# Reading a nanobody interface, mutation by mutation

Target, a VRR-NUC domain-containing protein: MLEKNIEAKVCGYARERGLLAYKFTSPAHAAVPDRLFILPGGRMFSGDILPGGRMFFCEFKRRGQKPTPAQEREHKRLRAYNVPVFVIDNVDDGLRMIDEMLASC

Starting nanobody: EVQLVESGGRLVRTGGSLRLSCAASGFGDRILYIGWFRQAPGKEREVVAAILWFFDVPWHADFVKGRFTISRDNAKNTVYLQMNSLKPEDTAVYYCAARVRISAIDYADYWGQGTQVTVSS

The site combines a target helix running through Asp93 to Ala103, a strand carrying Phe86 and Ile88, and a loop carrying Ile49, Leu50 and Pro51. The nanobody's CDR2 loop supplies much of the starting contact. Numbering is sequential along each chain and follows no antibody scheme.

All structures and binding effects here are computed, not measured. Each mutant alters the nanobody and is compared with the parent sequence, the best design so far.

## Phe55 to Ile

Q: Is Phe55 to Ile expected to enhance or reduce affinity?

A: It is expected to reduce it greatly. In CDR2, Phe55 lies between the target's strand and helix, against Phe86, Ile88, Asp93, Arg96, Met97 and Glu100. The mutant has no reliable pose, but a shorter, branched side chain probably cannot span that space.

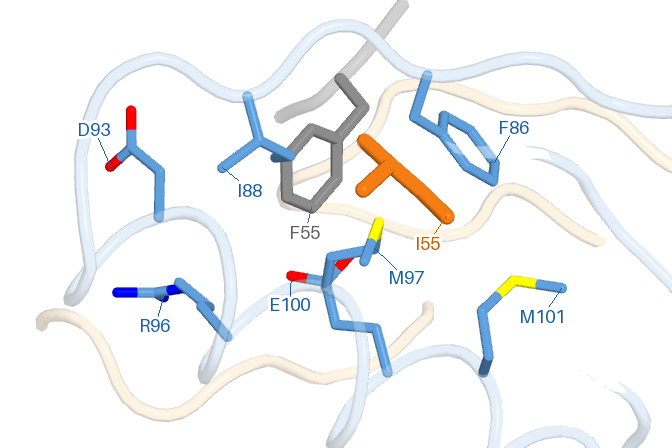
Phe55 to Ile, with the old side chain gray, the new one orange, and target residues including Phe86, Ile88 and Met97 blue. In every panel, a dashed line is a polar contact in that particular model; only those that persist from model to model count as bonds in the text.

## Leu52 to Ile

Q: Would Leu52 to Ile tighten or loosen the grip on the target?

A: Loosen it, by prediction. Leu52 in CDR2 rests on target Phe86, and the mutant cannot be placed with confidence. The two side chains are isomers, so shape seems to matter beyond hydrophobicity.

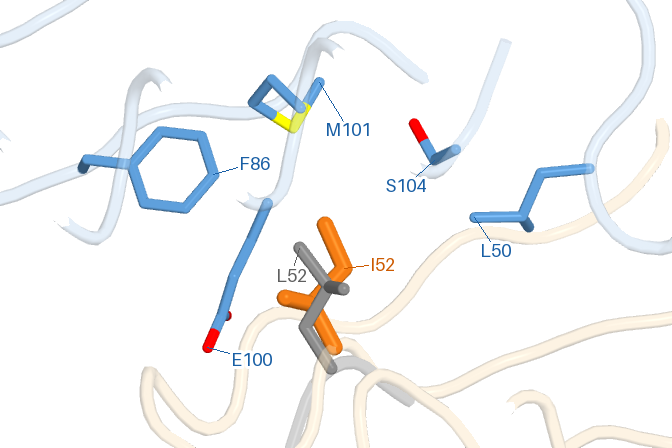
Leu52 to Ile, with target Leu50, Phe86 and Met101.

## Phe54 to Asn

Q: What is the binding consequence of Phe54 to Asn?

A: Sharply reduced predicted binding. This CDR2 ring lies along Asp93 and Arg96 of the target helix. Small, polar asparagine probably covers their carbon atoms poorly, although no dependable pose confirms this.

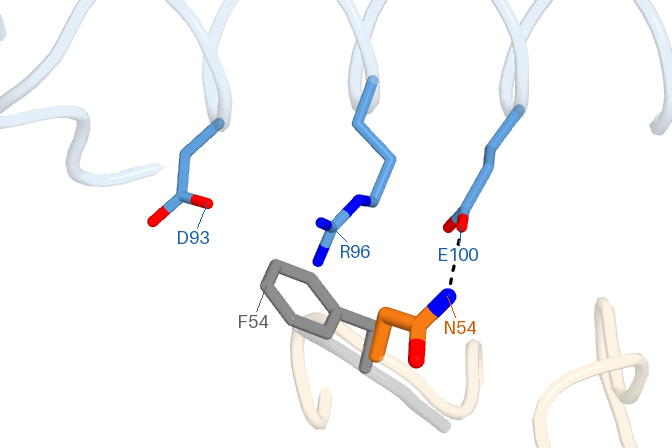
Phe54 to Asn, with target Asp93, Arg96 and Glu100.

## Val57 to Tyr, Arg101 to Gln

Q: Are Val57 to Tyr and Arg101 to Gln together expected to raise or lower affinity?

A: They are expected to lower it greatly. Val57 in CDR2 touches target Pro84 and Phe86, while Arg101 in CDR3 has no lasting target contact. The mutant's placement is uncertain, and neither mutation can be blamed alone.

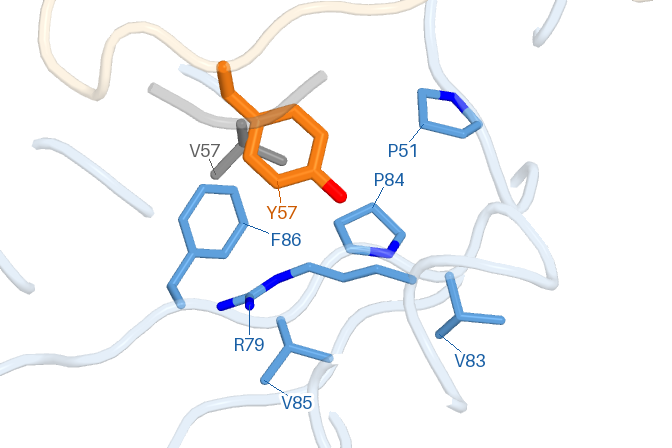
Val57 to Tyr, with target Arg79, Pro84 and Phe86.

## Val57 to Ala

Q: Would Val57 to Ala tighten or loosen the grip?

A: Neither, the prediction suggests, so the parent sequence stays. Alanine loses target Pro84 and only grazes Phe86. Nanobody Trp59 leaves target Asn82, while nanobody Arg99 gains a hydrogen bond to the backbone of target Ala103. These changes may offset each other.

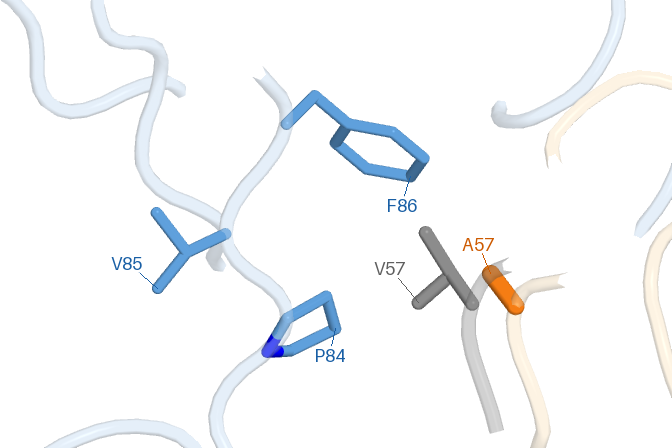
Val57 to Ala, with target Pro84, Val85 and Phe86.

## Phe55 to His

Q: What does Phe55 to His mean for binding?

A: Reduced predicted binding, with no trustworthy pose. Histidine keeps a flat ring but is smaller and more polar, which probably suits target Phe86, Ile88 and Met97 less well.

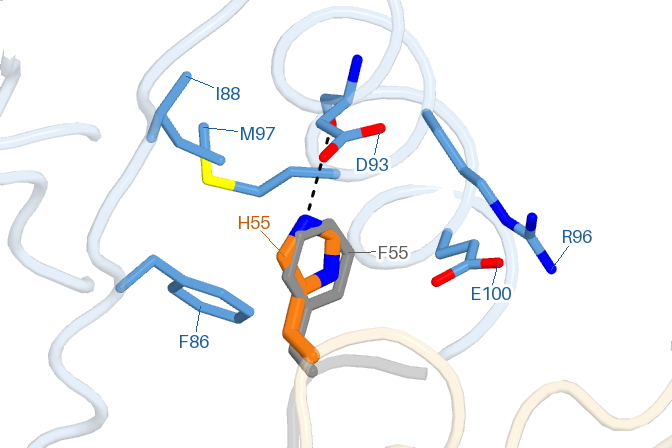
Phe55 to His, with target Phe86, Ile88 and Met97.

## Tyr33 to Phe, Phe55 to Met

Q: Is Tyr33 to Phe with Phe55 to Met expected to enhance or reduce affinity?

A: It is expected to reduce it. Tyr33, a CDR1 residue against target Ile49, loses its hydroxyl, and a flexible chain replaces the ring at position 55. Losing that ring is a plausible cause, but the pose is unresolved and the effects cannot be separated.

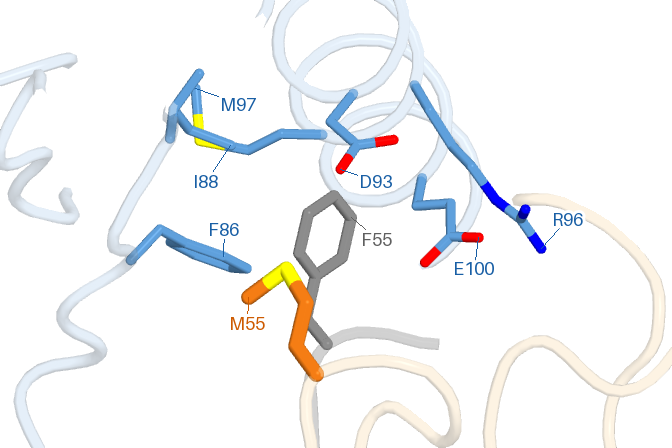
Phe55 to Met laid onto the parent's pose, with target Phe86, Ile88 and Met97.

## Val57 to Thr, Arg99 to Lys, Tyr107 to Glu

Q: Would Val57 to Thr, Arg99 to Lys and Tyr107 to Glu tighten or loosen the grip?

A: They are predicted to loosen it severely. In the parent's CDR3, Tyr107 leans on target Ala103 and Arg99 just brushes it. Glutamate may be unwelcome beside this acidic helix, but without a settled pose any of the three mutations could be responsible.

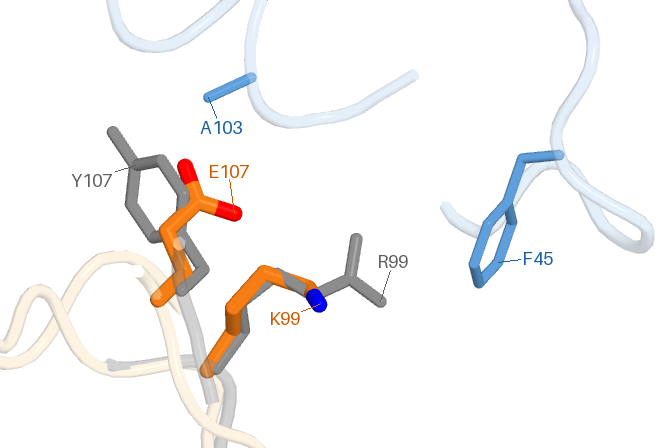
Arg99 to Lys and Tyr107 to Glu laid onto the parent's pose, with target Phe45 and Ala103.

## Phe55 to Met, Trp59 to Gln, Tyr107 to Met

Q: How does binding respond to Phe55 to Met, Trp59 to Gln and Tyr107 to Met?

A: Computed binding falls, and no clear pose emerges. Three aromatic side chains disappear together, including CDR2's Trp59, which covers target Leu50, Pro51 and Asn82. Lost packing surface is a likely cause.

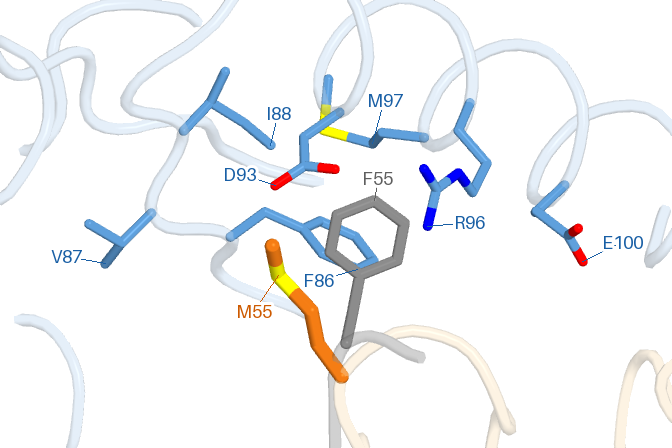
Phe55 to Met, with target Phe86, Ile88 and Met97.

## Leu52 to Tyr, Trp59 to Arg

Q: Are Leu52 to Tyr and Trp59 to Arg expected to raise or lower affinity?

A: They are expected to lower it. Tyrosine may crowd target Phe86, and arginine brings charge to where tryptophan meets nonpolar target Leu50 and Pro51. The mutant's pose is too uncertain to test either idea.

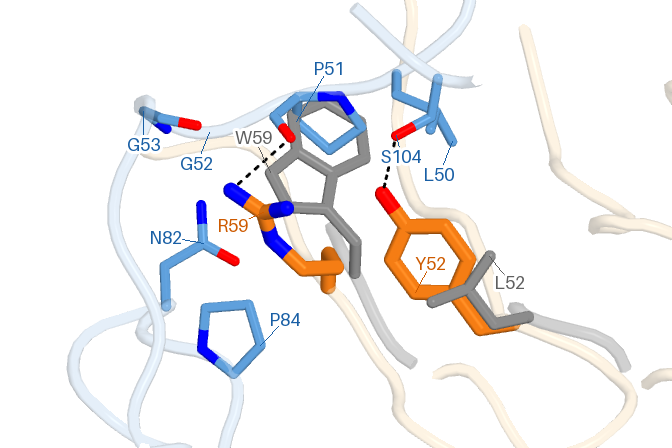
Leu52 to Tyr and Trp59 to Arg, with target Leu50, Pro51 and Asn82.

## Ala50 to Phe

Q: Would Ala50 to Phe tighten or loosen the grip?

A: The modelled grip loosens. Ala50 in CDR2 already touches the target's Leu50, so there may be no room for a ring. The mutant finds no convincing placement.

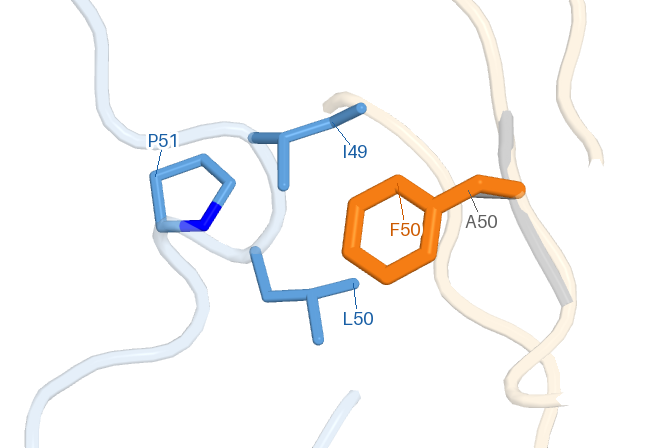
Ala50 to Phe laid onto the parent's pose, with target Ile49, Leu50 and Pro51.

## Phe54 to Leu

Q: What is the binding consequence of Phe54 to Leu?

A: Greatly reduced predicted binding, without a reliable pose. Asparagine and leucine both fare badly here, suggesting that this parent relies on a broad, flat ring against target Asp93 and Arg96.

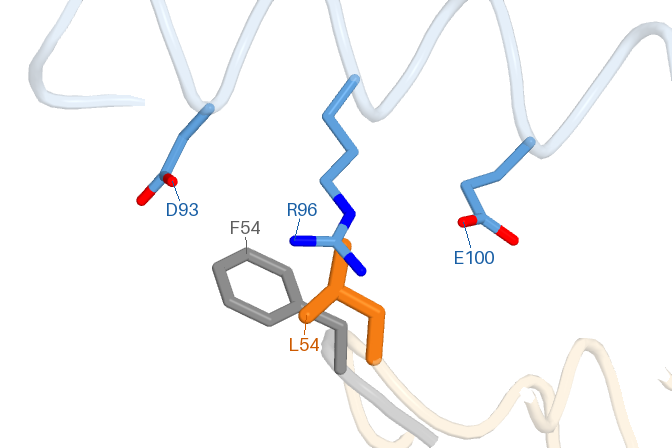
Phe54 to Leu, with target Asp93, Arg96 and Glu100.

## Leu52 to Asp

Q: Is Leu52 to Asp expected to enhance or reduce affinity?

A: It is expected to reduce it steeply. The new contacts are uncertain, but replacing leucine against target Phe86 probably buries a negative charge, and stripping water from a charge is costly.

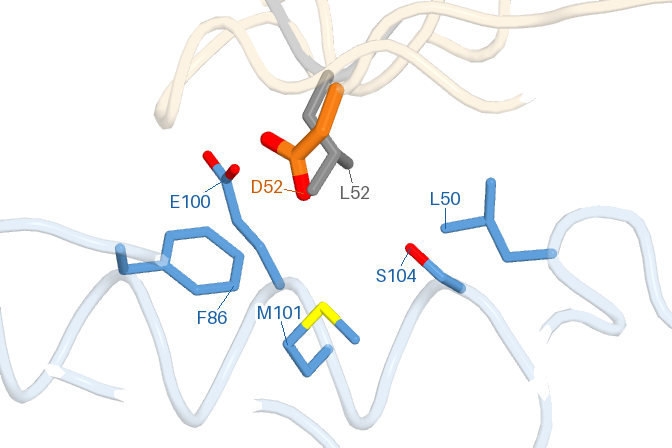
Leu52 to Asp laid onto the parent's pose, with target Phe86, Glu100 and Met101.

## Leu32 to Asp

Q: Would Leu32 to Asp tighten or loosen the grip?

A: Loosen it greatly, by prediction. Leu32 in CDR1 sits against target Glu100 and Ala103. Aspartate yields no dependable pose, perhaps because it gives up that packing and repels the glutamate. The starting nanobody remains the parent sequence.

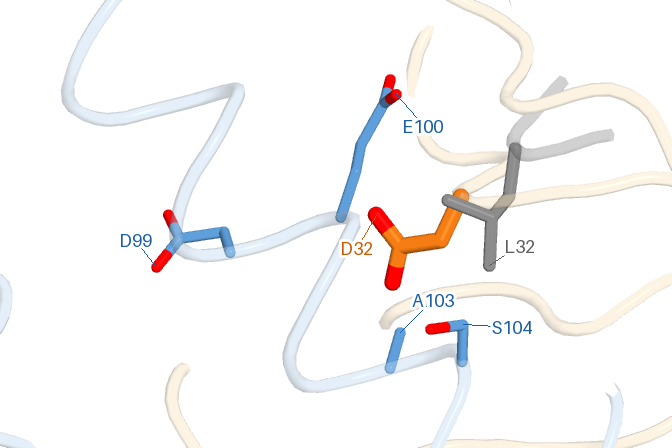
Leu32 to Asp, with target Asp99, Glu100 and Ala103.

## Tyr33 to Val

Q: What does Tyr33 to Val mean for binding?

A: Enhanced predicted binding, and this mutant becomes the parent sequence. The pose shifts: whereas tyrosine meets target Ile49, valine nestles against Phe45, Ala103 and Ser104. The backbone of nanobody Ile31 gains a hydrogen bond to target Arg96, and nanobody Leu52 reaches target Glu100 and Met101.

In exchange, nanobody Val47, Phe55 and Trp59 lose their packing with target Ile49, Glu100 and Pro51, respectively. The smaller side chain may let the nanobody settle more snugly along the helix.

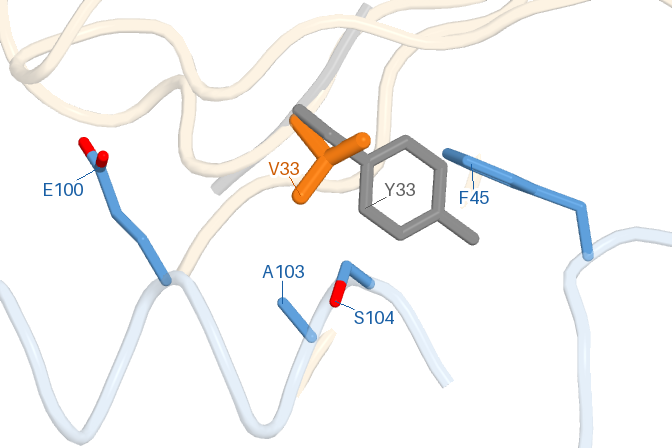
Tyr33 to Val, with the old binder laid onto the new pose beside target Phe45, Ala103 and Ser104.

## Val57 to Tyr, Ile102 to Lys

Q: Are Val57 to Tyr and Ile102 to Lys expected to raise or lower affinity?

A: They are expected to raise it, and both carry forward. Position 57 trades target Phe86 for Pro84, whose ring is a good partner for aromatics. Position 102 in CDR3 has no persistent target contact before or after. Nanobody Trp111 gains target Phe45, while nanobody Leu52 loses target Met101.

Neither mutation earns sole credit. Tyr57 also appears in an earlier, much poorer mutant, so the parent or the accompanying mutation seems to matter.

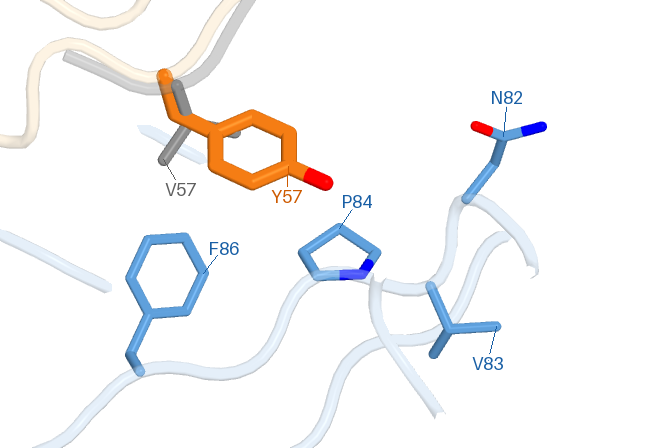
Val57 to Tyr, with target Asn82, Pro84 and Phe86.

## Asp56 to Gly, Arg99 to Lys, Ala108 to Trp

Q: Would Asp56 to Gly, Arg99 to Lys and Ala108 to Trp tighten or loosen the grip?

A: They are predicted to tighten it, and all three join the parent sequence. Arg99 hydrogen-bonds to the target backbone at Met44 and Ala103 and lies against both residues and Phe45. In a shifted pose, Lys99 bonds to the target backbone at Ala103 and Cys105, plausibly because a positive charge suits the helix's C-terminal end.

Nanobody Tyr57 gains hydrogen bonds to target Arg79 and the Val85 backbone, and nanobody Phe55 gains target Asp93. Nanobody Phe37 and Ala97 release target Phe45, and nanobody Arg101 leaves target Asp99. Positions 56 in CDR2 and 108 in CDR3 hold no stable target contact before or after, so their contribution is unexplained and credit belongs to the set.

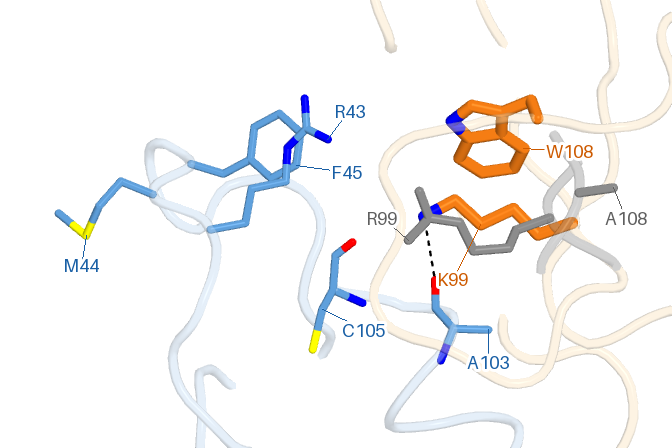
Arg99 to Lys and Ala108 to Trp, with target Phe45, Ala103 and Cys105.

## Phe54 to Leu, Tyr57 to Trp

Q: How does binding respond to Phe54 to Leu with Tyr57 to Trp?

A: Predicted binding is essentially unaltered, so the parent sequence stays. Leu54 keeps target Arg96 and a backbone hydrogen bond to Glu100 but loses Asp93. Trp57 gives up tyrosine's hydrogen bonds and spreads over target Arg79, Asn82, Val83, Pro84 and Phe86.

Nanobody Trp59 gains target Pro51 and a hydrogen bond to the Ile49 backbone. Nanobody Lys99 loses its bond to target Cys105, and nanobody Lys102 swaps a salt bridge with target Asp99 for packing against target Leu102. The added contacts may offset these losses, or the shifted pose may depend less on Phe54.

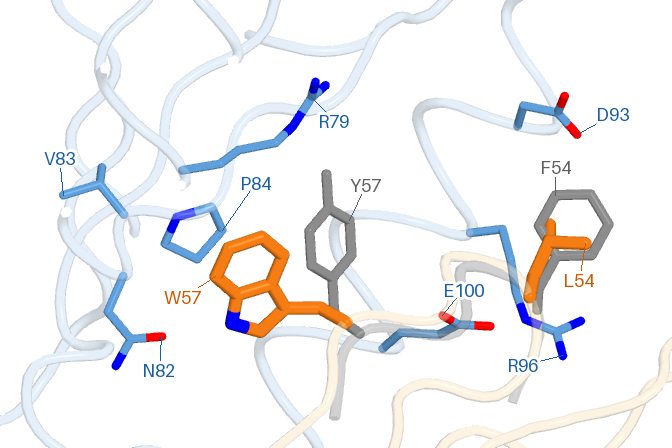
Phe54 to Leu and Tyr57 to Trp, with target Arg79, Pro84, Asp93 and Arg96.

## The best design and its lessons

Best sequence overall: EVQLVESGGRLVRTGGSLRLSCAASGFGDRILVIGWFRQAPGKEREVVAAILWFFGYPWHADFVKGRFTISRDNAKNTVYLQMNSLKPEDTAVYYCAAKVRKSAIDYWDYWGQGTQVTVSS

It carries Tyr33 to Val, Asp56 to Gly, Val57 to Tyr, Arg99 to Lys, Ile102 to Lys and Ala108 to Trp. Its predicted binding is far better than the starting nanobody's, with moderate confidence in the modelled interface.

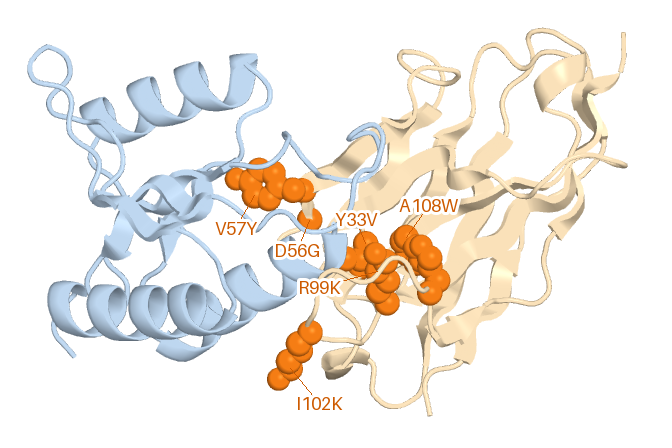
The final complex, with the target pale blue, the nanobody pale orange, and side chains that differ from the start as orange spheres.

The predictions favor a hydrophobic CDR2 core: Phe55 against target Phe86, Ile88 and Met97, Leu52 on target Phe86, and Phe54 along target Asp93 and Arg96, though leucine at 54 is tolerated in the later design alongside Trp57. In CDR1, they favor nonpolar Leu32 and compact Val33 near target Ala103.

Around that core, the favored design adds polar contacts, none tested alone. Nanobody Tyr57 bonds to target Arg79, nanobody Trp59 and Lys99 bond to the target backbone, and nanobody Lys102 and Asp106 form salt bridges with target Asp99 and Arg43, respectively.

The predictions disfavor aspartate at nanobody positions 32 and 52, isoleucine at 52, asparagine at 54, a bulky ring at 50 and the tested replacements of Phe55. These warnings come from the starting pose and deserve retesting whenever the nanobody shifts.